# Fitting a nanobody to a VapC family toxin

A surface that mixes hydrophobic and charged groups asks a binder to bury the former without stranding the latter away from water. The target here, a type II toxin-antitoxin system VapC family toxin from an unclassified Saccharopolyspora, posed this problem at a largely helical site bearing aromatic side chains, arginines and aspartates.

Target sequence: MKQYLVDTSVWIDFLRGIPGGSHDVMKDLGQDTDCIATTEPVIMELRAGAVGTRLARIEGTLNRFAQLGVQPTTDFFVAADLYRQVRRNGNTVRSMVDCLIAAVAIRTGATLVHRDRDYALLADIATELRVRSALD

Starting nanobody (VHH): QVQLVESGGGLVQAGGSLRLSCAASGSIFNILVMGWYRQAPGKQREVVATSYDEDDLEYADSVKGRFTISRDNDKNTVDLQMNNLKPEDTADYYCRALILTRGGKWGWYWGQGTQVTVSS

A model of the two together, with the target as the first chain:
């Protein structure tokens, strides 16, 4: 079953009803939400968000979706390797959490839905990372 | 099938008050977000107020202190109490909600709208 791991910023855009790429992608995925997956680092960032979005209602909904759990040793090591590889290519990702989310997507085979150019940089160095951009 | 139905629009004199109500119906598992938008003639649709939960509310600057949004999760309703109305509040008012259906689909739904006219 193909799974889509939705990044934090795409969730926030969608929950706020912001028109654009995040809304369009999430509307498309909403035709069959059984394909939607979550992971702890995304949930962590949603809970940490201070802007007008309460997680309580979304957590009740997120419990319906497939939960792609972080594998503590493996995913952190892959995240660190991804970060180093981007830097060796002359680029920088701004968040180690993005690298951790990417590591989960690589291990599980899920397609990472995002609107952050840092994930495009990660996909350039890690061919096994499948991405779907919500930019534009 | 999910449906949003607004009520309470009408004609009111400036300085007056009006209460809009929106009821969501259909095969609903959860409602994540409910809110009110408006569109004046010749203008783009704009957000008026949003309820992310019963106690997590957000208002456009132009209506703060005059409008109050309230949400009832048991009834799947959202109301907009509009006080001290001004002619520039004249618009079609639309309910909008982000709804997860029991069939496992989600989307942003719009109501049909209700007209508010504020006369001077």
């Amino acid at each position: 079953m193909k799974q889509y791991l939705v990044d934090t910023s795409v969730w926030i855009d969608f929950l706020r009803g912001i028109p654009g790429g995040s809304h369009d992608v999430m509307k498309d995925l909403g035709q069959d939400t059984d394909c939607i997956a979550t992971t702890e680092p995304v949930i962590m960032e949603l809970r940490a968000g201070a802007v007008g979005t309460r997680l309580a209602r979304i957590e009740g909904t997120l419990n319906r979706f497939a939960q792609l759990g972080v594998q503590p040793t493996t995913d952190f090591f892959v995240a660190a390797d991804l970060y180093r590889q981007v830097r060796r290519n002359g680029n920088t990702v701004r968040s180690m959490v993005d690298c951790l989310i990417a590591a989960v997507a690589i291990r599980t085979g899920a397609t990472l839905v995002h609107r952050d150019r840092d994930y495009a940089l990660l996909a350039d160095i890690a061919t096994e990372l499948r991405v779907r951009s919500a930019l534009d | 099938q999910v449906q949003l139905v607004e009520s309470g629009g009408g004609l009111v004199q400036a300085g007056g008050s009006l209460r809009l109500s929106c009821a969501a119906s259909g095969s609903i598992f959860n409602i994540l977000v409910m809110g009110w938008y408006r569109q004046a003639p010749g203008k783009q649709r704009e957000v008026v107020a949003t309820s992310y939960d019963e106690d997590d509310l957000e208002y456009a600057d132009s209506v703060k202190g005059r409008f109050t949004i309230s949400r009832d999760n048991d009834k799947n309703t959202v109301d907009l109490q509009m006080n001290n109305l001004k002619p520039e509040d004249t618009a079609d008012y639309y309910c909008r909600a982000l709804i997860l259906t029991r069939g496992g689909k989600w989307g942003w739904y719009w109501g049909q709208g209700t007209q508010v006219t504020v006369s001077s």

Residues were numbered sequentially along each chain, without an antibody numbering scheme. All structures and outcomes came from calculation, and none was measured experimentally. Each mutant was made from, and compared with, the best design so far.

## 1. N30D

The binder's Asn30, in CDR1, hydrogen-bonded to target Arg57 and Thr61. Changing it to aspartate reduced predicted binding. The mutant had no reliable pose, so contacts could not explain why an acid fared poorly beside an arginine.

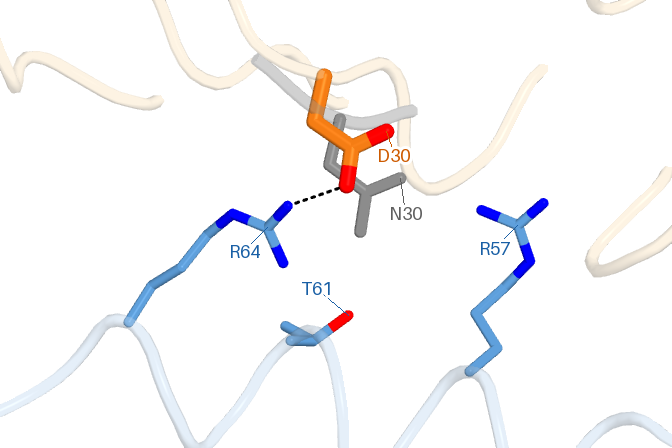
N30D is shown with the old side chain gray, the new one orange, and target Arg57, Thr61 and Arg64 blue. The close-ups each come from a single predicted structure, whose polar contacts are dashed; some don't hold up in repeat predictions, and the text doesn't count them.

## 2. N30E and D56T

Glutamate replaced the same asparagine, while threonine replaced CDR2 Asp56, which formed a salt bridge with target Arg54. Predicted binding was essentially unchanged, and the pair was not kept.

Glu30 formed salt bridges with target Arg57 and Arg64, and Thr56 hydrogen-bonded to target Thr53. These gains may have offset the loss of the Arg54 bridge and of CDR1 hydrogen bonds.

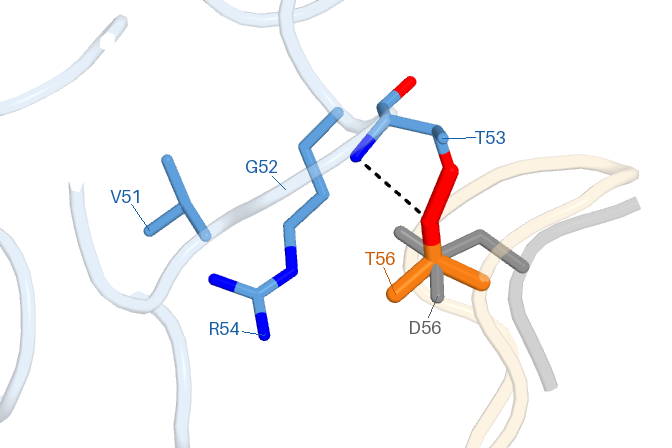
D56T is shown beside target Thr53 and Arg54.

## 3. L98Y and W106S

In CDR3, Leu98 lay against target Phe14 and Leu15, and Trp106 nestled among target residues including Trp11, Phe14, Met26 and Phe65. Substituting tyrosine and serine, respectively, was strongly disfavored by the calculation.

No dependable complex emerged. Serine may have left the hydrophobic patch uncovered, or tyrosine may have crowded it.

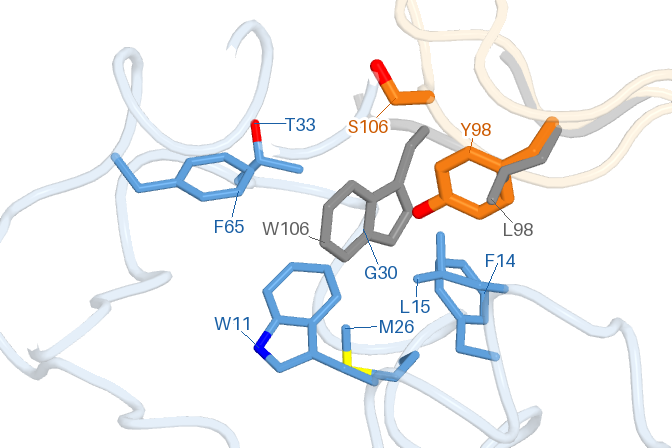
W106S and L98Y are laid onto the earlier design's pose, near target Trp11, Phe14, Leu15 and Phe65.

## 4. L32Q and G104F

CDR1 Leu32, which touched target Thr61, became glutamine, and CDR3 Gly104, whose backbone hydrogen-bonded to target Thr33, became phenylalanine. The modelled interaction got much weaker, and its geometry was uncertain. Either a polar amide in leucine's place or a bulky ring in glycine's could have been responsible.

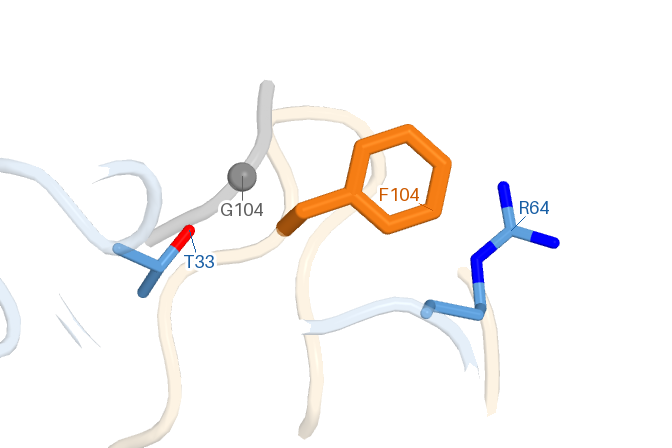
G104F appears with target Thr33 and Arg64.

## 5. Y52I

Tyr52 of CDR2 only grazed target Leu15, Arg16, Arg54 and Arg57. With isoleucine there, predicted binding was reduced and the binder could not be placed with confidence. The tyrosine apparently mattered more than its light contacts suggested.

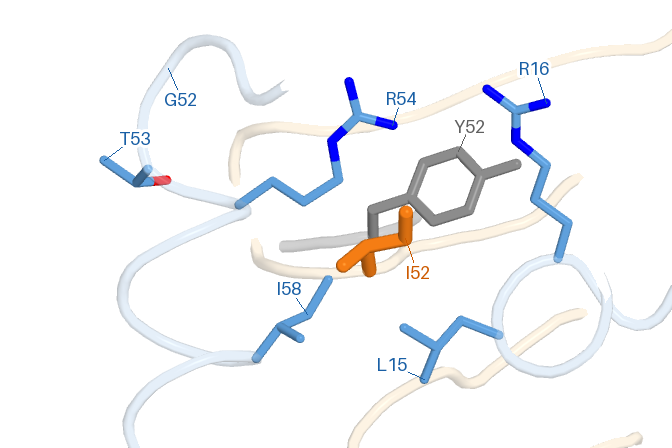
Y52I is drawn near target Leu15, Arg16 and Arg54.

## 6. Y52W

The same lightly engaged tyrosine was enlarged to tryptophan. The calculation disfavored this substitution.

Trp52 packed against target Leu15 and Arg54, and its backbone hydrogen-bonded to target Arg57, but binder Asn30 lost its bond to that arginine's side chain. The larger ring may have gained contacts at its neighbor's expense.

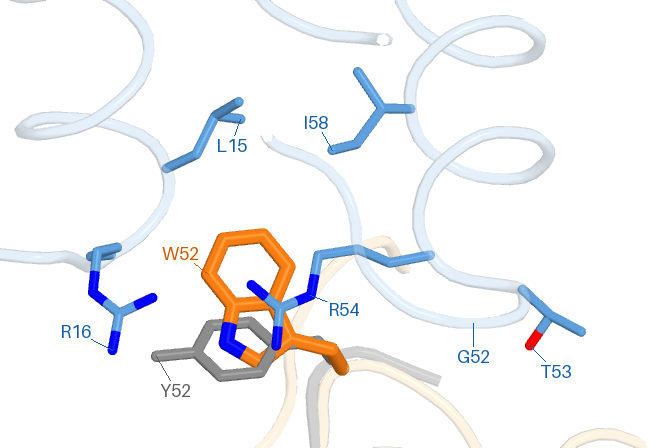
Y52W is shown among target Leu15, Arg16, Arg54 and Ile58.

## 7. F29D and L32E

Acids replaced CDR1 Phe29, which brushed target Arg64, and Leu32, which rested on target Thr61. Predicted binding fell sharply, leaving no trustworthy pose. Nearby target arginines perhaps could not repay the cost of putting charges where nonpolar side chains had sat.

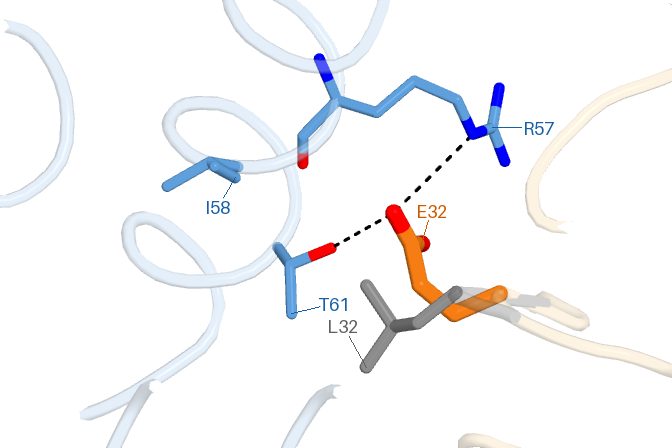
L32E appears beside target Arg57, Ile58 and Thr61.

## 8. D53E

CDR2 Asp53 lay against target Arg57 and formed a salt bridge with it. Lengthening it to glutamate greatly weakened the modelled interaction. No reliable structure resulted, but since the charge was preserved, the likely difficulty was fitting the extra methylene group.

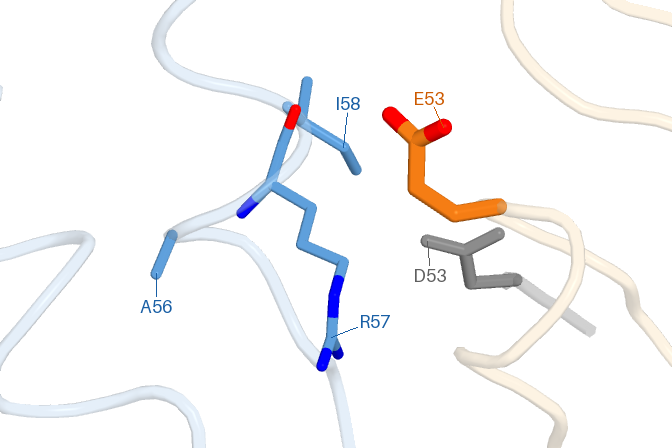
D53E is drawn with target Ala56, Arg57 and Ile58.

## 9. Y52F

This substitution removed only the hydroxyl of binder Tyr52, which skimmed the target around Leu15 and Arg16. Predicted binding was reduced.

Phe52 packed against target Arg16, while binder Trp108 lost contact with target Leu15. All three single replacements lacked the hydroxyl, suggesting that it helped, although no specific bond explained how.

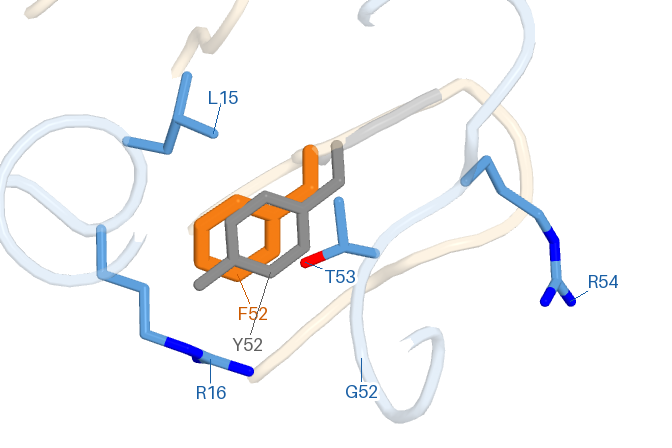
Y52F is shown near target Leu15, Arg16 and Arg54.

## 10. D56R

Binder Asp56, the salt-bridge partner of target Arg54, became arginine. The calculation strongly disfavored this mutant and gave no convincing pose. Repulsion was a plausible cause, since neutral threonine had been tolerated here, albeit alongside N30E.

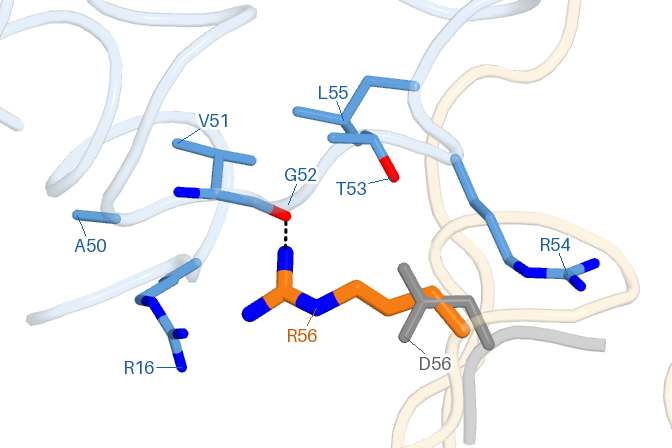
D56R appears with target Arg16 and the stretch from Ala50 to Leu55.

## 11. V33I and Y52R

CDR1 Val33, which scarcely reached target Leu15, became isoleucine, and binder Tyr52, close to target Arg16, Arg54 and Arg57, became arginine. The modelled interaction became far weaker, with no well-defined arrangement. Positive charge among arginines was the likelier problem, though the substitutions were not separated.

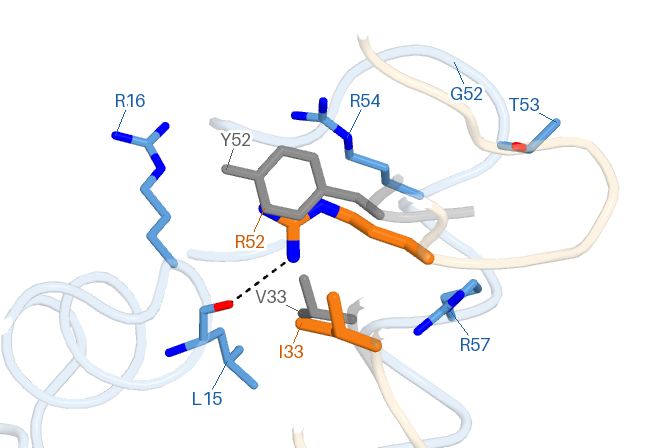
Y52R and V33I are drawn with target Leu15, Arg16, Arg54 and Arg57.

## 12. G104R

Binder Gly104, which held target Thr33 through backbone hydrogen bonds, became arginine. Predicted binding improved, and this mutant replaced the starting sequence as the best design so far.

Arg104 kept those bonds and added packing and a salt bridge with target Asp34. The new charge pair probably outweighed a lost contact between binder Leu98 and target Leu15.

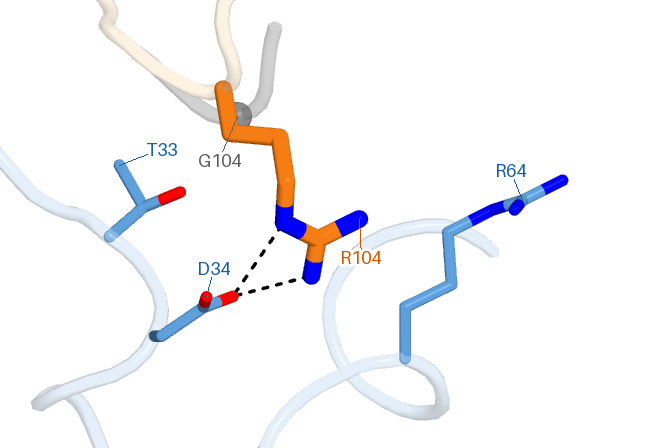
G104R is shown beside target Thr33, Asp34 and Arg64.

## 13. D53S

In the design carrying G104R, binder Asp53 leaned on target Arg57 without a modelled salt bridge. Substituting serine reduced predicted binding. Ser53 still touched the arginine, so contacts did not explain the change, but a longer-range electrostatic attraction may have been lost.

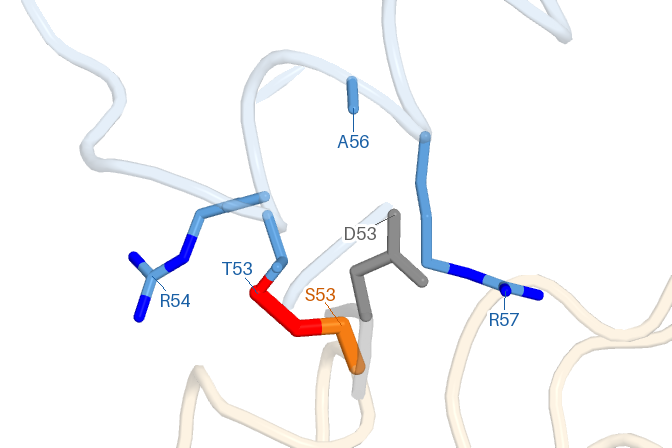
D53S appears near target Arg54 and Arg57.

## 14. V33N and W106L

Asparagine replaced binder Val33, at the fringe of target Leu15, and leucine replaced binder Trp106, which covered the target's hydrophobic patch. The pair was favored by the calculation and carried forward.

Asn33 hydrogen-bonded to the backbone of target Leu15. Leu106 retained contact with target Trp11, Phe14 and Gly30 but gave up others, including Met26 and Phe65. Binder Leu32, Leu98 and Trp108 gained packing, while binder Glu58 lost its salt bridge to target Arg16. The interface may have settled more snugly, but neither substitution could be credited alone.

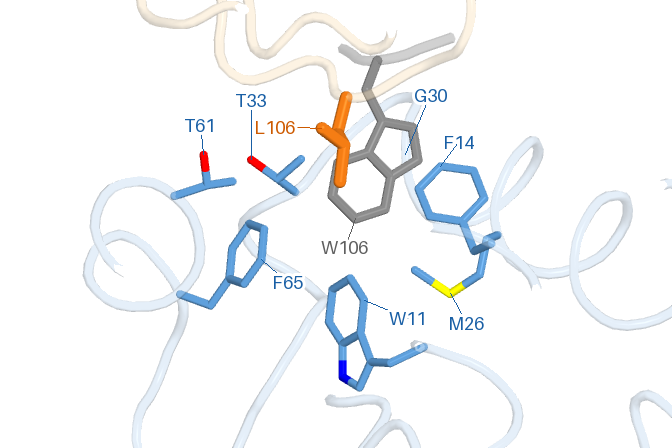
W106L is drawn among target Trp11, Phe14, Met26 and Phe65.

## 15. F29V

Binder Phe29, now resting against target Arg64, was trimmed to valine. The modelled interaction got stronger, and the substitution was kept.

Val29 preserved that contact. Binder Leu32 reached target Leu15, and binder Arg104 traded packing on target Asp34 for a salt bridge with target Asp32. Binder Ile31 lost a backbone hydrogen bond. The benefit seemed indirect, perhaps from a small shift of the loops.

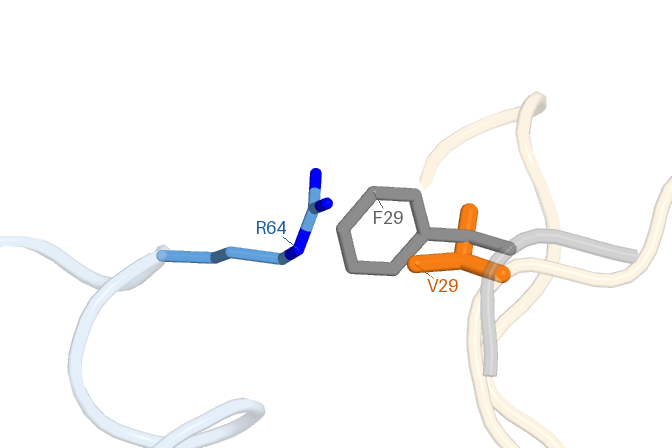
F29V is shown against target Arg64.

## 16. N30D

Binder Asn30, still hydrogen-bonded to target Arg57 and Thr61, again became aspartate. This time predicted binding stayed about level, and asparagine was retained.

Asp30 kept the Thr61 bond and exchanged hydrogen bonds to Arg57 for a salt bridge, apparently an even trade. The contrast with the first mutant showed that a substitution's effect depended on the surrounding sequence.

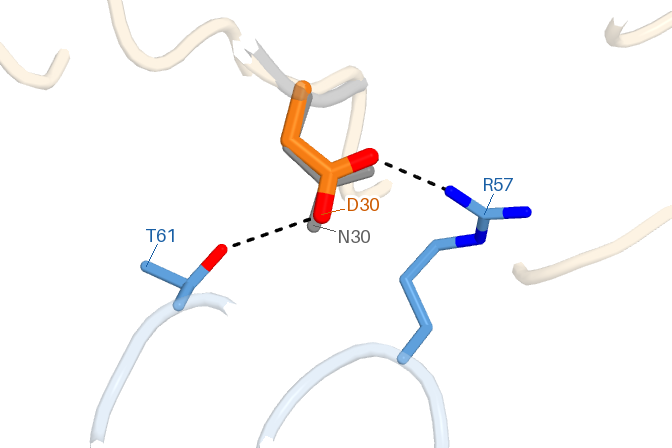
N30D appears with target Arg57 and Thr61.

## 17. L32V

Binder Leu32, which contacted target Leu15, Arg57 and Thr61, was shortened to valine. Predicted binding was greatly reduced.

Val32 touched target Ile58 and Thr61 only. Binder Asn30 lost its bonds to target Arg57, and binder Arg104 its bridge to target Asp32. Leucine's reach probably helped seat the wider interface.

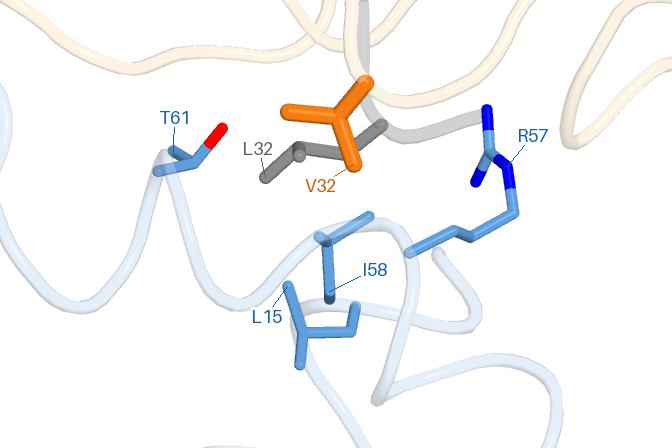
L32V is drawn with target Leu15, Arg57, Ile58 and Thr61.

## What this target wants from a binder

The best design combined F29V, V33N, G104R and W106L. Its interface was confidently modelled, and its predicted binding was much improved over the start.

Final sequence: QVQLVESGGGLVQAGGSLRLSCAASGSIVNILNMGWYRQAPGKQREVVATSYDEDDLEYADSVKGRFTISRDNDKNTVDLQMNNLKPEDTADYYCRALILTRGRKLGWYWGQGTQVTVSS

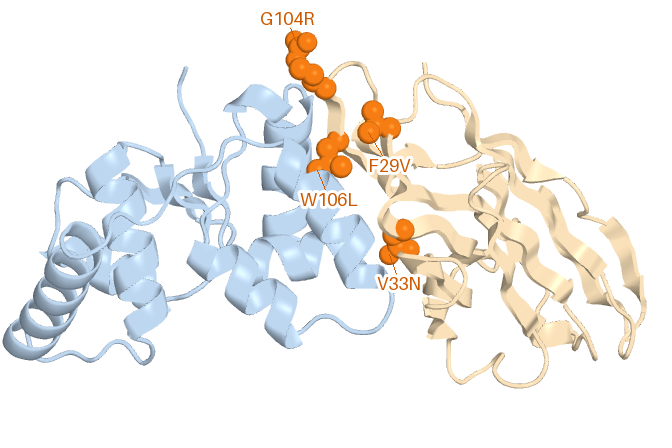
The whole final complex is shown with the target pale blue, the binder pale orange, and side chains that differ from the start as orange spheres.

The predictions favored nonpolar cover for target Trp11, Phe14 and Leu15, supplied by binder Leu32, Leu98, Leu106 and Trp108. Bulk was not always needed: valine was preferred to phenylalanine at binder position 29, and leucine served at 106 when accompanied by Asn33.

Around this core, they favored matched polar groups. Binder Asp53 and Asp56 faced target Arg57 and Arg54, binder Arg104 faced target Asp32 and Asp34, and binder Asn30 and Asn33 supplied hydrogen bonds.

On the binder, the calculations argued against shortening Leu32, replacing Tyr52, lengthening or neutralizing Asp53, and placing positive charge at 56. Polar residues at 32, and serine at 106 with tyrosine at 98, were also disfavored, though only double mutants supported those cautions.